Mutating a minibinder against a ricin B lectin domain-containing protein from Micromonosporaceae

Target sequence: MRRNKAVRRAVTVVLAAAATVVATQAPAQAAPVIVKTTPLINLNTYELGKTKVMAVLNASTGNTAPMIQAPWTDDAPDNDWIVVEKESTANVYRLKPLHTYSPDGNVHNDKCLAVKNADGGNNIPIVNATCTYDDTDNDVWFMEWIKLDAQRGTYQIRNQMTKKCITTKNAATDNAPLITFDCNGGHNGYWNYGQV

Starting binder, 85 residues: MSEDEELIQKWLELAEEAGFSEEQRKELEILLRALMAEGYQEQARAYYEAAENAEDPKDAIYDFVNFVPFEGLLEDSEAYKEAMA

The two are predicted to dock like this:
């Protein structure tokens, strides 16, 4: 049991209240909430016994730092923990690496997973870029469940702007970059919530 | 039909109308029954009302599924673990 179990139960109570608020505030949208702070495990690497999670390369705090998959460690820095933040619009999420997340500060300093340069193509790098709160939408995502199980859910993570999914090239099992690709059902494009 | 069973059927009808597959609807039913076994009937009803009134019920159902099993409500639930085994 890590620090998250007690926090997760408190967060769940908040989310139930947020859902009630949405029901009673037509047409207003609920405020953003943290769904979970967790590693995101690449399903393909997990299945092959070479488990990798989303991470910011070298724990960089710079703008547009590359996202990769990497082995998870419980040592600092927290560049391999992702804050999954539900936005006020339904099924819209931001994914914020924890080491660049400002829980007590100005949300405009946070960094968000984004498609580099808002490029609509395949094989475009995913980067950790200063979050935008305008209509660009290259840093907001659909979290679309593929399968539930007792321990975690399996999701594809589809960009709202480009409609492409977060994947790895050629189902790589090394510390490969995260890229965009068509959402084609390959397990290198599927991500599990971690249990660590 | 009990109130809990009536709520489950409303959820499944909403999900079918929203275009979720038979497999997804079976998983949704398992989730709902686990919530009820853990005593979260009020939460399940509140989420249903939000989804029924949403501009896009499909997106609201995705939000529900994303929030509930991994938010601590069901993390330690023996009923959920058994149902998903």
């Amino acid at each position: 049991m890590r620090r998250n179990k007690a926090v997760r139960r408190a967060v769940t109570v908040v989310l139930a209240a947020a859902a009630t608020v949405v029901a009673t505030q037509a047409p207003a949208q609920a405020a953003p909430v943290i769904v979970k702070t967790t590693p995101l495990i690449n399903l393909n690497t997990y299945e092959l016994g070479k488990t990798k999670v989303m991470a910011v390369l070298n724990a960089s705090t710079g703008n547009t730092a590359p996202m990769i998959q990497a082995p998870w460690t419980d040592d600092a820095p927290d560049n391999d923990w992702i804050v999954v933040e539900k936005e006020s619009t339904a099924n819209v999420y931001r994914l914020k690496p924890l080491h660049t997340y400002s829980p007590d500060g100005n949300v405009h300093n946070d960094k968000c997973l984004a498609v580099k340069n808002a490029d609509g193509g395949n094989n475009i790098p995913i980067v950790n870029a200063t979050c935008t709160y305008d209509d660009t939408d290259n840093d907001v995502w659909f979290m679309e469940w593929i399968k539930l199980d007792a321990q975690r859910g399996t999701y594809q993570i589809r960009n709202q702007m480009t409609k492409k999914c977060i994947t790895t090239k050629n189902a790589a099992t090394d510390n490969a970059p995260l890229i965009t690709f068509d959402c084609n059902g390959g397990h290198n494009g599927y991500w599990n919530y971690g249990q660590v | 039909m009990s109130e809990d069973e009536e709520l489950i059927q409303k959820w499944l009808e909403l999900a079918e109308e929203a275009g979720f597959s038979e497999e997804q609807r079976k998983e949704l039913e398992i989730l709902l029954r686990a919530l009820m076994a853990e005593g979260y009937q009020e939460q399940a009803r509140a989420y249903y009302e939000a989804a029924e009134n949403a501009e896009d019920p499909k997106d609201a159902i995705y939000d529900f599924v994303n929030f509930v099993p991994f938010e601590g409500l069901l993390e330690d639930s023996e009923a959920y673990k058994e149902a998903m085994a």

In the starting model, binder helix 4 lay across target Lys86, Asn91, Tyr93 and the stretch from Met143 to Leu148. Binder helix 2 met the same stretch at Trp145, Lys147 and Leu148, while helix 5 reached the target loop carrying Asp149 and Ala150. All structures and outcomes here were predicted by computation, and none was checked by experiment.

Mutant 1. D63I/V65L was predicted to impair binding relative to the starting design. In binder helix 4, Asp63 had formed a salt bridge with target Lys86 and hydrogen bonds with Tyr93 and the Asn91 backbone, whereas isoleucine merely rested against Lys86 and Asn91. Leu65 kept target Trp145 but lost Leu148. The missing polar bonds were a plausible cause, although the mutations were not separated. The starting design remained the current lead.

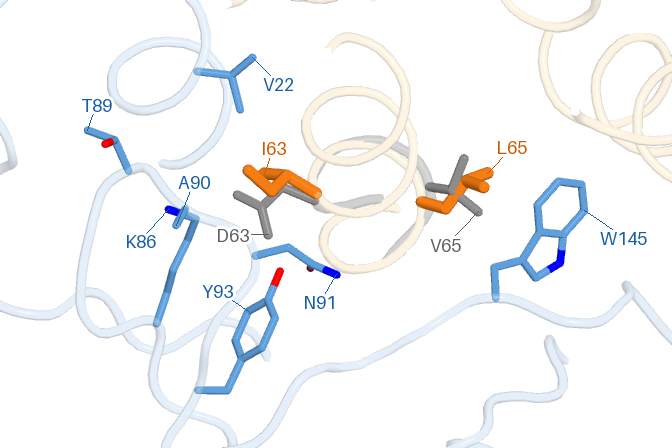
D63I/V65L near target Lys86, Asn91, Tyr93 and Trp145, with old side chains gray, new ones orange and target residues blue. Here and below, any dashes link polar atoms that lie close in one sampled model; the text counts only contacts that most of the models share.

Mutant 2. When E49L was applied, binding was expected to persist about unchanged. Neither glutamate nor leucine at this helix 3 position touched the target consistently, and the mutation was not kept.

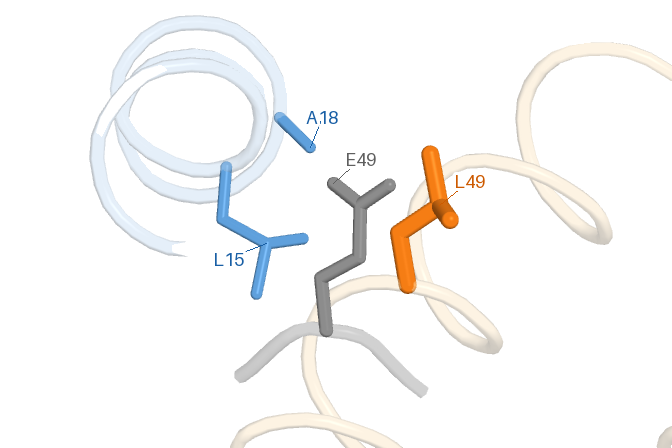
E49L with target Leu15 and Ala18.

Mutant 3. Under Q43E/D59N, interaction with the target was predicted to be strongly favoured. Binder position 43, in helix 3, made no stable contact in either form. In helix 4, Asp59 had touched target Ala90 and hydrogen-bonded to Asn91; Asn59 instead bonded to the Asn91 backbone and lay against Phe142. An amide can donate a hydrogen bond where a carboxylate cannot, which may have suited this spot. The binder also shifted, adding bonds from its Asp63 backbone to target Tyr93 and from its Asn66 to target Tyr193. Neither mutation could be credited alone, and both were carried into the current lead.

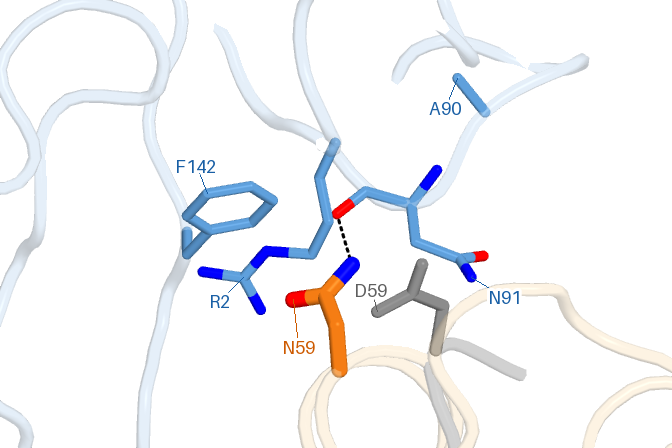
D59N with target Ala90, Asn91 and Phe142.

Mutant 4. Predicted binding with D63E/M84D worsened sharply. Binder Glu63 preserved the salt bridge to target Lys86 but lost the hydrogen bonds to Tyr93, suggesting that side-chain length mattered as well as charge. In helix 5, Met84 had covered target Leu148, Asp149 and Ala150, while the short, charged aspartate held none of them. Either loss could have contributed, and the pair was dropped.

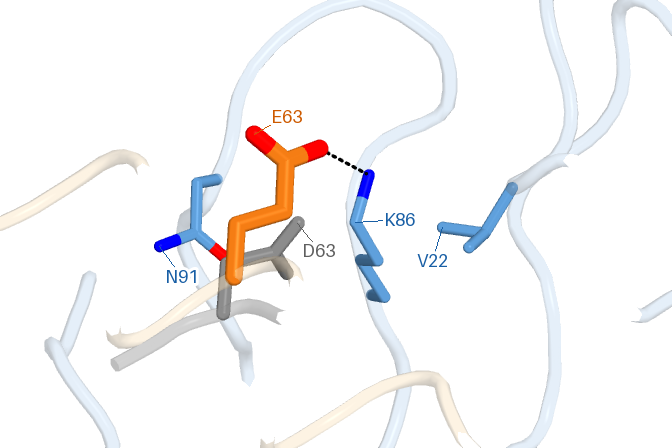
D63E near target Lys86 and Asn91, with the old binder overlaid on the new pose.

Mutant 5. In the F20Y/F70M mutant, modelled recognition of the target was far poorer than in the current lead. Both positions lay in binder loops. Phe20 had leaned on target Trp145, a contact the more polar tyrosine did not maintain. Met70 kept target Val35 but traded Lys36 and Tyr193 for Met143 and Tyr155. Binder Ile61 also left Trp145, so poorer burial of that ring may have contributed. Neither mutation was kept.

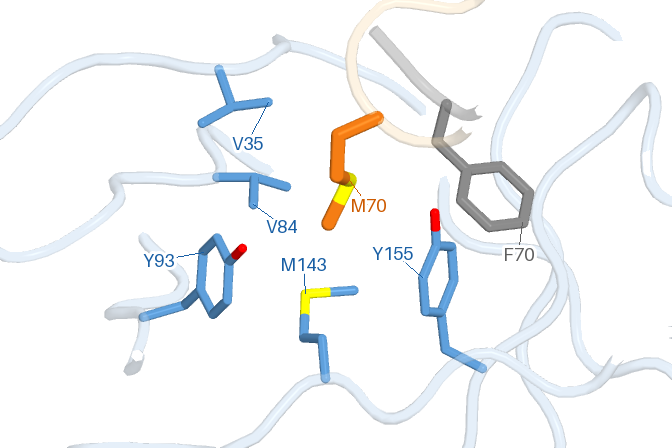
F70M near target Val35, Met143 and Tyr155, with the old binder overlaid on the new pose.

Mutant 6. F67M was predicted to make little difference to binding. Like phenylalanine, methionine at this helix 4 position touched target Val35 and Lys86, and it exchanged Val33 for Val14 and Ala18. The patch apparently accepted a flexible hydrophobic chain in place of a ring. The current lead retained Phe67.

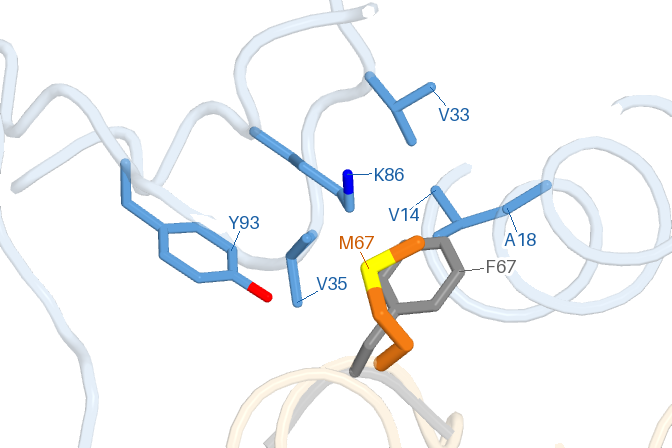
F67M near target Ala18, Val33, Val35 and Lys86, with the old binder overlaid on the new pose.

Mutant 7. When E27D was applied, contact with the target was expected to weaken. From binder helix 2, Glu27 had made a hydrogen bond to target Trp145, a salt bridge to Lys147 and a bond to the Leu148 backbone. Aspartate held only Leu148, presumably because it was a methylene too short to span the site. Glu27 stayed.

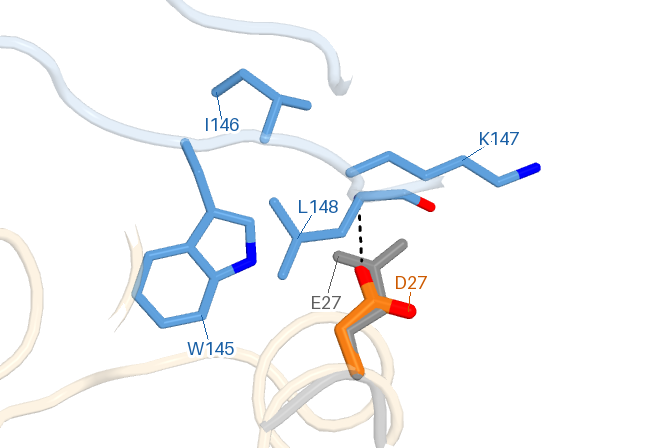
E27D near target Trp145, Lys147 and Leu148, with the old binder overlaid on the new pose.

Mutant 8. Under Y62V/A85Y, the interaction was computed to be strongly disfavoured. Tyr62 in binder helix 4 had lain against target Glu144 and Trp145, whereas the smaller valine touched only Asn91. At the binder's C-terminus, Ala85 had just grazed target Ala150, and tyrosine added a hydrogen bond to Asp149. Lost aromatic packing seemed the likelier cause, but it was not isolated. Both mutations were discarded.

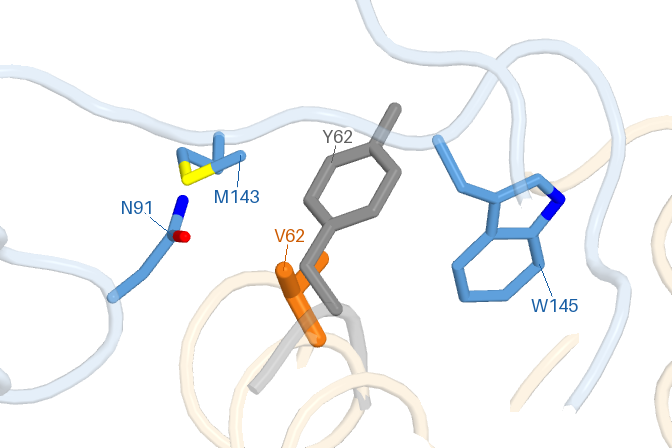
Y62V near target Asn91, Met143 and Trp145, with the old binder overlaid on the new pose.

Mutant 9. Predicted binding with Q24F/N66I worsened greatly, and the pair was rejected. Gln24 in binder helix 2 had hydrogen-bonded to the target Trp145 backbone, and Asn66 in helix 4 to target Tyr93 and Tyr193. Nonpolar side chains could not supply such bonds, but the mutant could not be placed reliably on the target, so its contacts were unknown.

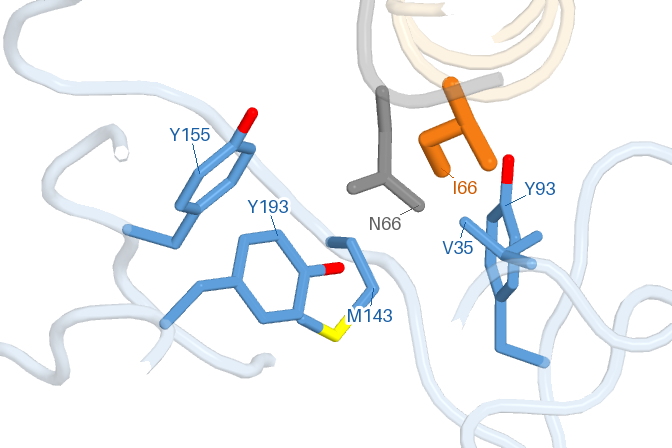
N66I near target Tyr93, Tyr155 and Tyr193, with the mutant overlaid on the earlier design's pose.

Mutant 10. In the D56Y mutant, computed recognition was poorer than in the current lead. This binder loop position had no lasting target contact before or after, so no direct interaction explained the result. The effect may have been indirect, since the binder moved and lost the bond from its Asn59 to the target Asn91 backbone. Asp56 was retained.

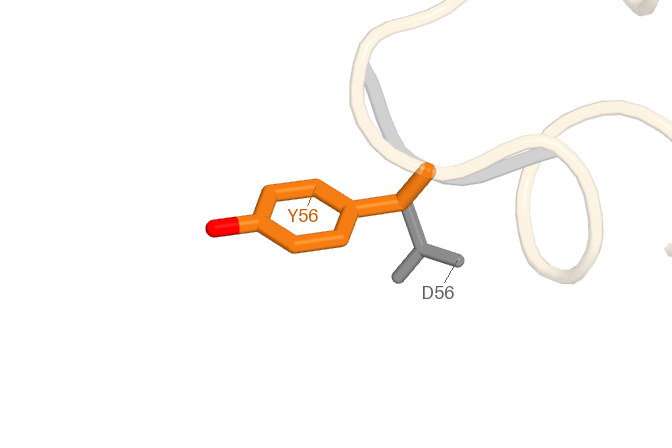
D56Y, with the old binder overlaid on the new pose and no target residue near enough to draw.

Mutant 11. L73V was predicted to improve binding. Neither Leu73 in the current lead nor its replacement engaged the target steadily, but the pose shifted. Binder Phe70 gained contact with target Gln151, binder Glu71 with target Lys36, and the binder's Asn66 backbone bonded to target Arg152, while Met84 left target Ala150. The smaller, branched valine may have repositioned the binder loop in which it sat. L73V joined Q43E/D59N in the current lead.

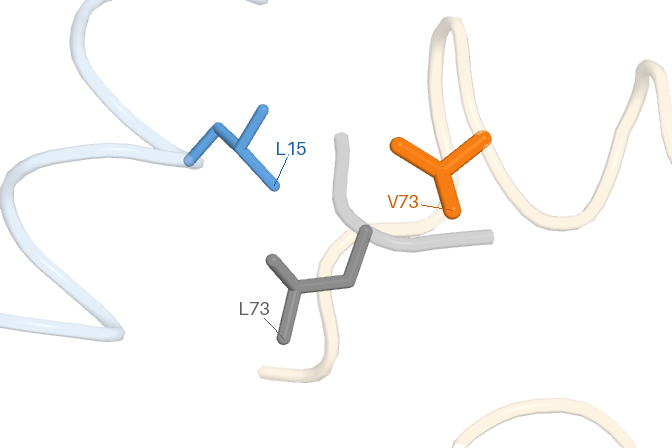
L73V with target Leu15, the old binder overlaid on the new pose.

Mutant 12. When A46W was applied, binding was expected to weaken greatly. Neither residue at this helix 3 position made a persistent target contact, yet binder Asn66 and Phe70 both lost their hold on target Arg152. The bulky ring may have altered how the binder sat, though the contacts did not show how. Ala46 stayed.

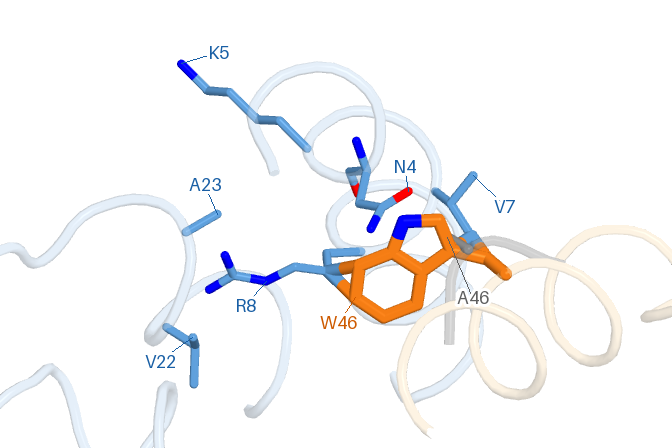
A46W with target Lys5, Arg8, Val22 and Ala23.

Mutant 13. Under V68E/F70Y, the interaction was predicted to be disfavoured. In the binder loop after helix 4, Val68 had only brushed target Arg152, while Phe70 had nestled against Ala150, Gln151 and Arg152. Neither replacement held the target, and binder Glu71 lost its salt bridge to target Lys36. Added polarity at either position may have drawn the loop away. The pair was dropped.

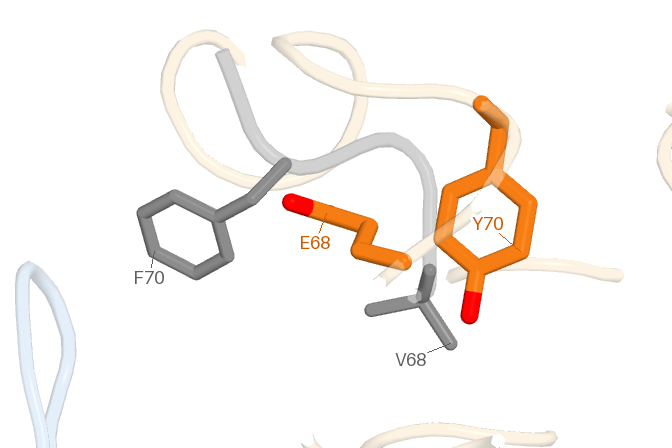
V68E/F70Y, with the old binder overlaid on the new pose and no target residue near enough to draw.

Mutant 14. Modelled binding with E43K/I61V worsened. Binder position 43 still had no stable target contact after the charge reversal, and Val61 in helix 4 touched target Trp145 as isoleucine had. The binder adopted a different pose, which these contacts did not explain. The current lead was unchanged.

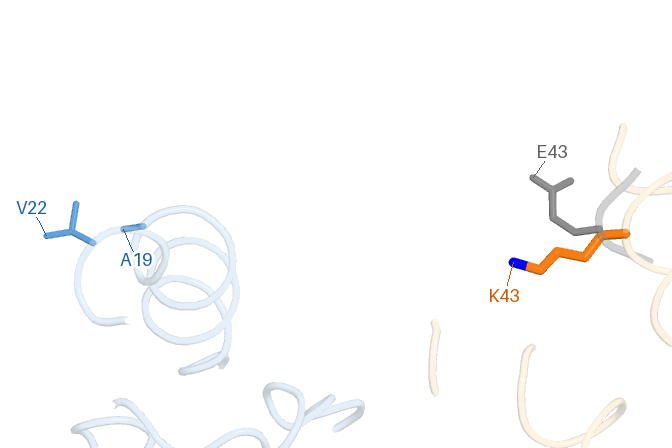
E43K with target Ala19 and Val22.

Mutant 15. In the N66W/Y80K mutant, predicted recognition was far poorer than in the current lead, and no trustworthy arrangement of the complex emerged. Binder Asn66 had fitted among target Tyr93, Met143, Tyr155 and Tyr193, where tryptophan was plausibly too large. Tyr80 in helix 5 had bonded to the target Asp149 backbone. As in mutant 9, a second mutation prevented assigning the loss to position 66 alone. Neither was kept.

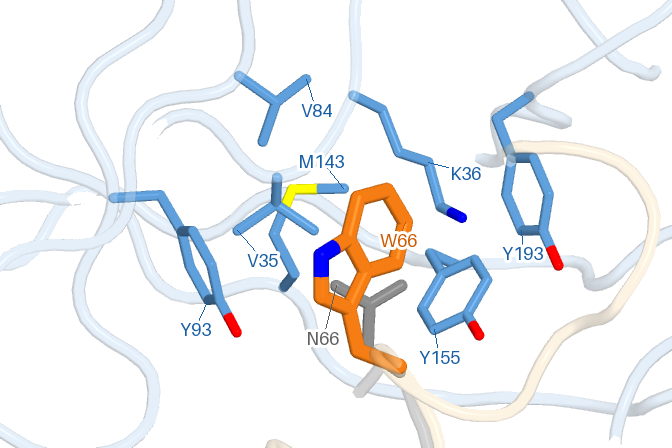
N66W with target Tyr93, Met143, Tyr155 and Tyr193.

Mutant 16. E27W was predicted to impair binding severely. Binder Trp27 still lay against target Lys147 and Leu148 but made neither the salt bridge nor the hydrogen bonds of glutamate. Together with E27D, this suggested that the position needed both negative charge and reach. The mutation was rejected.

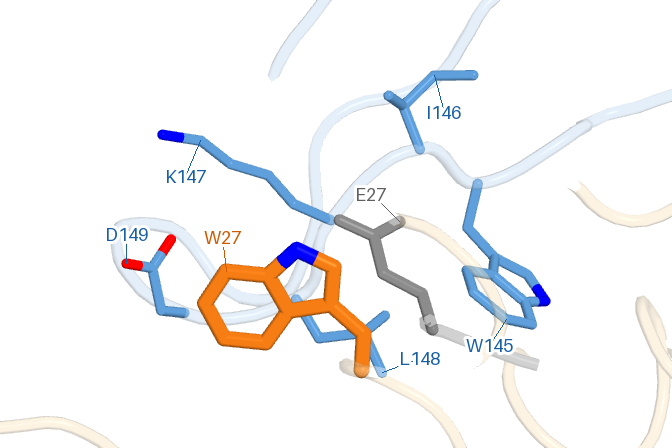
E27W with target Trp145, Lys147 and Leu148.

The best design overall carried Q43E/D59N/L73V. It was predicted to bind far better than the starting design, and its interface was modelled with confidence.

Final sequence: MSEDEELIQKWLELAEEAGFSEEQRKELEILLRALMAEGYQEEARAYYEAAENAEDPKNAIYDFVNFVPFEGVLEDSEAYKEAMA

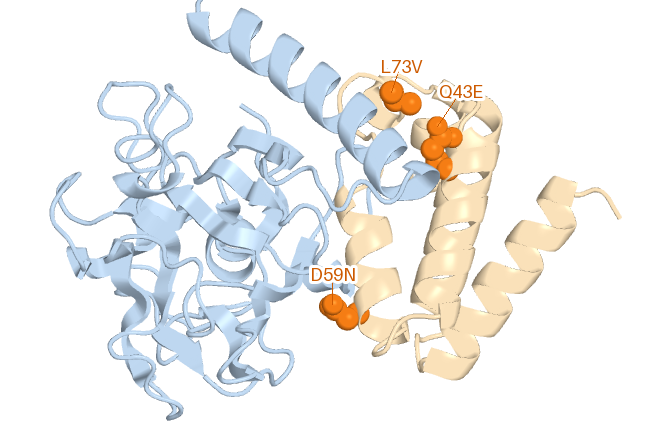
The final complex, with the target pale blue, the binder pale orange and the Q43E/D59N/L73V side chains as orange spheres.

The predictions favoured a binder that surrounded target Trp145 with hydrophobic side chains, here Phe20, Ile61, Tyr62 and Val65, with Gln24 bonding to its backbone. Beside them, binder position 27 called for a long acidic side chain able to reach target Trp145, Lys147 and Leu148 together. Along helix 4, short polar residues were preferred: Asn59 for the target Asn91 backbone, Asp63 for target Lys86 and Tyr93, and Asn66 for target Tyr93 and Tyr193. Apart from Glu27, these preferences were inferred from paired mutations.

At the edge of the site, the models accepted phenylalanine or methionine at binder position 67 and favoured valine over leucine at 73. That design placed binder Phe70, Tyr80 and Met84 along the target loop from Leu148 to Arg152, with binder Glu71 paired to target Lys36 and Arg152. The predictions argued against shortening Glu27, replacing the polar anchors with nonpolar or bulky residues, and shrinking or adding polarity to the main packing residues. They also disfavoured tryptophan at binder position 46 and tyrosine at 56, even though neither position steadily touched the target.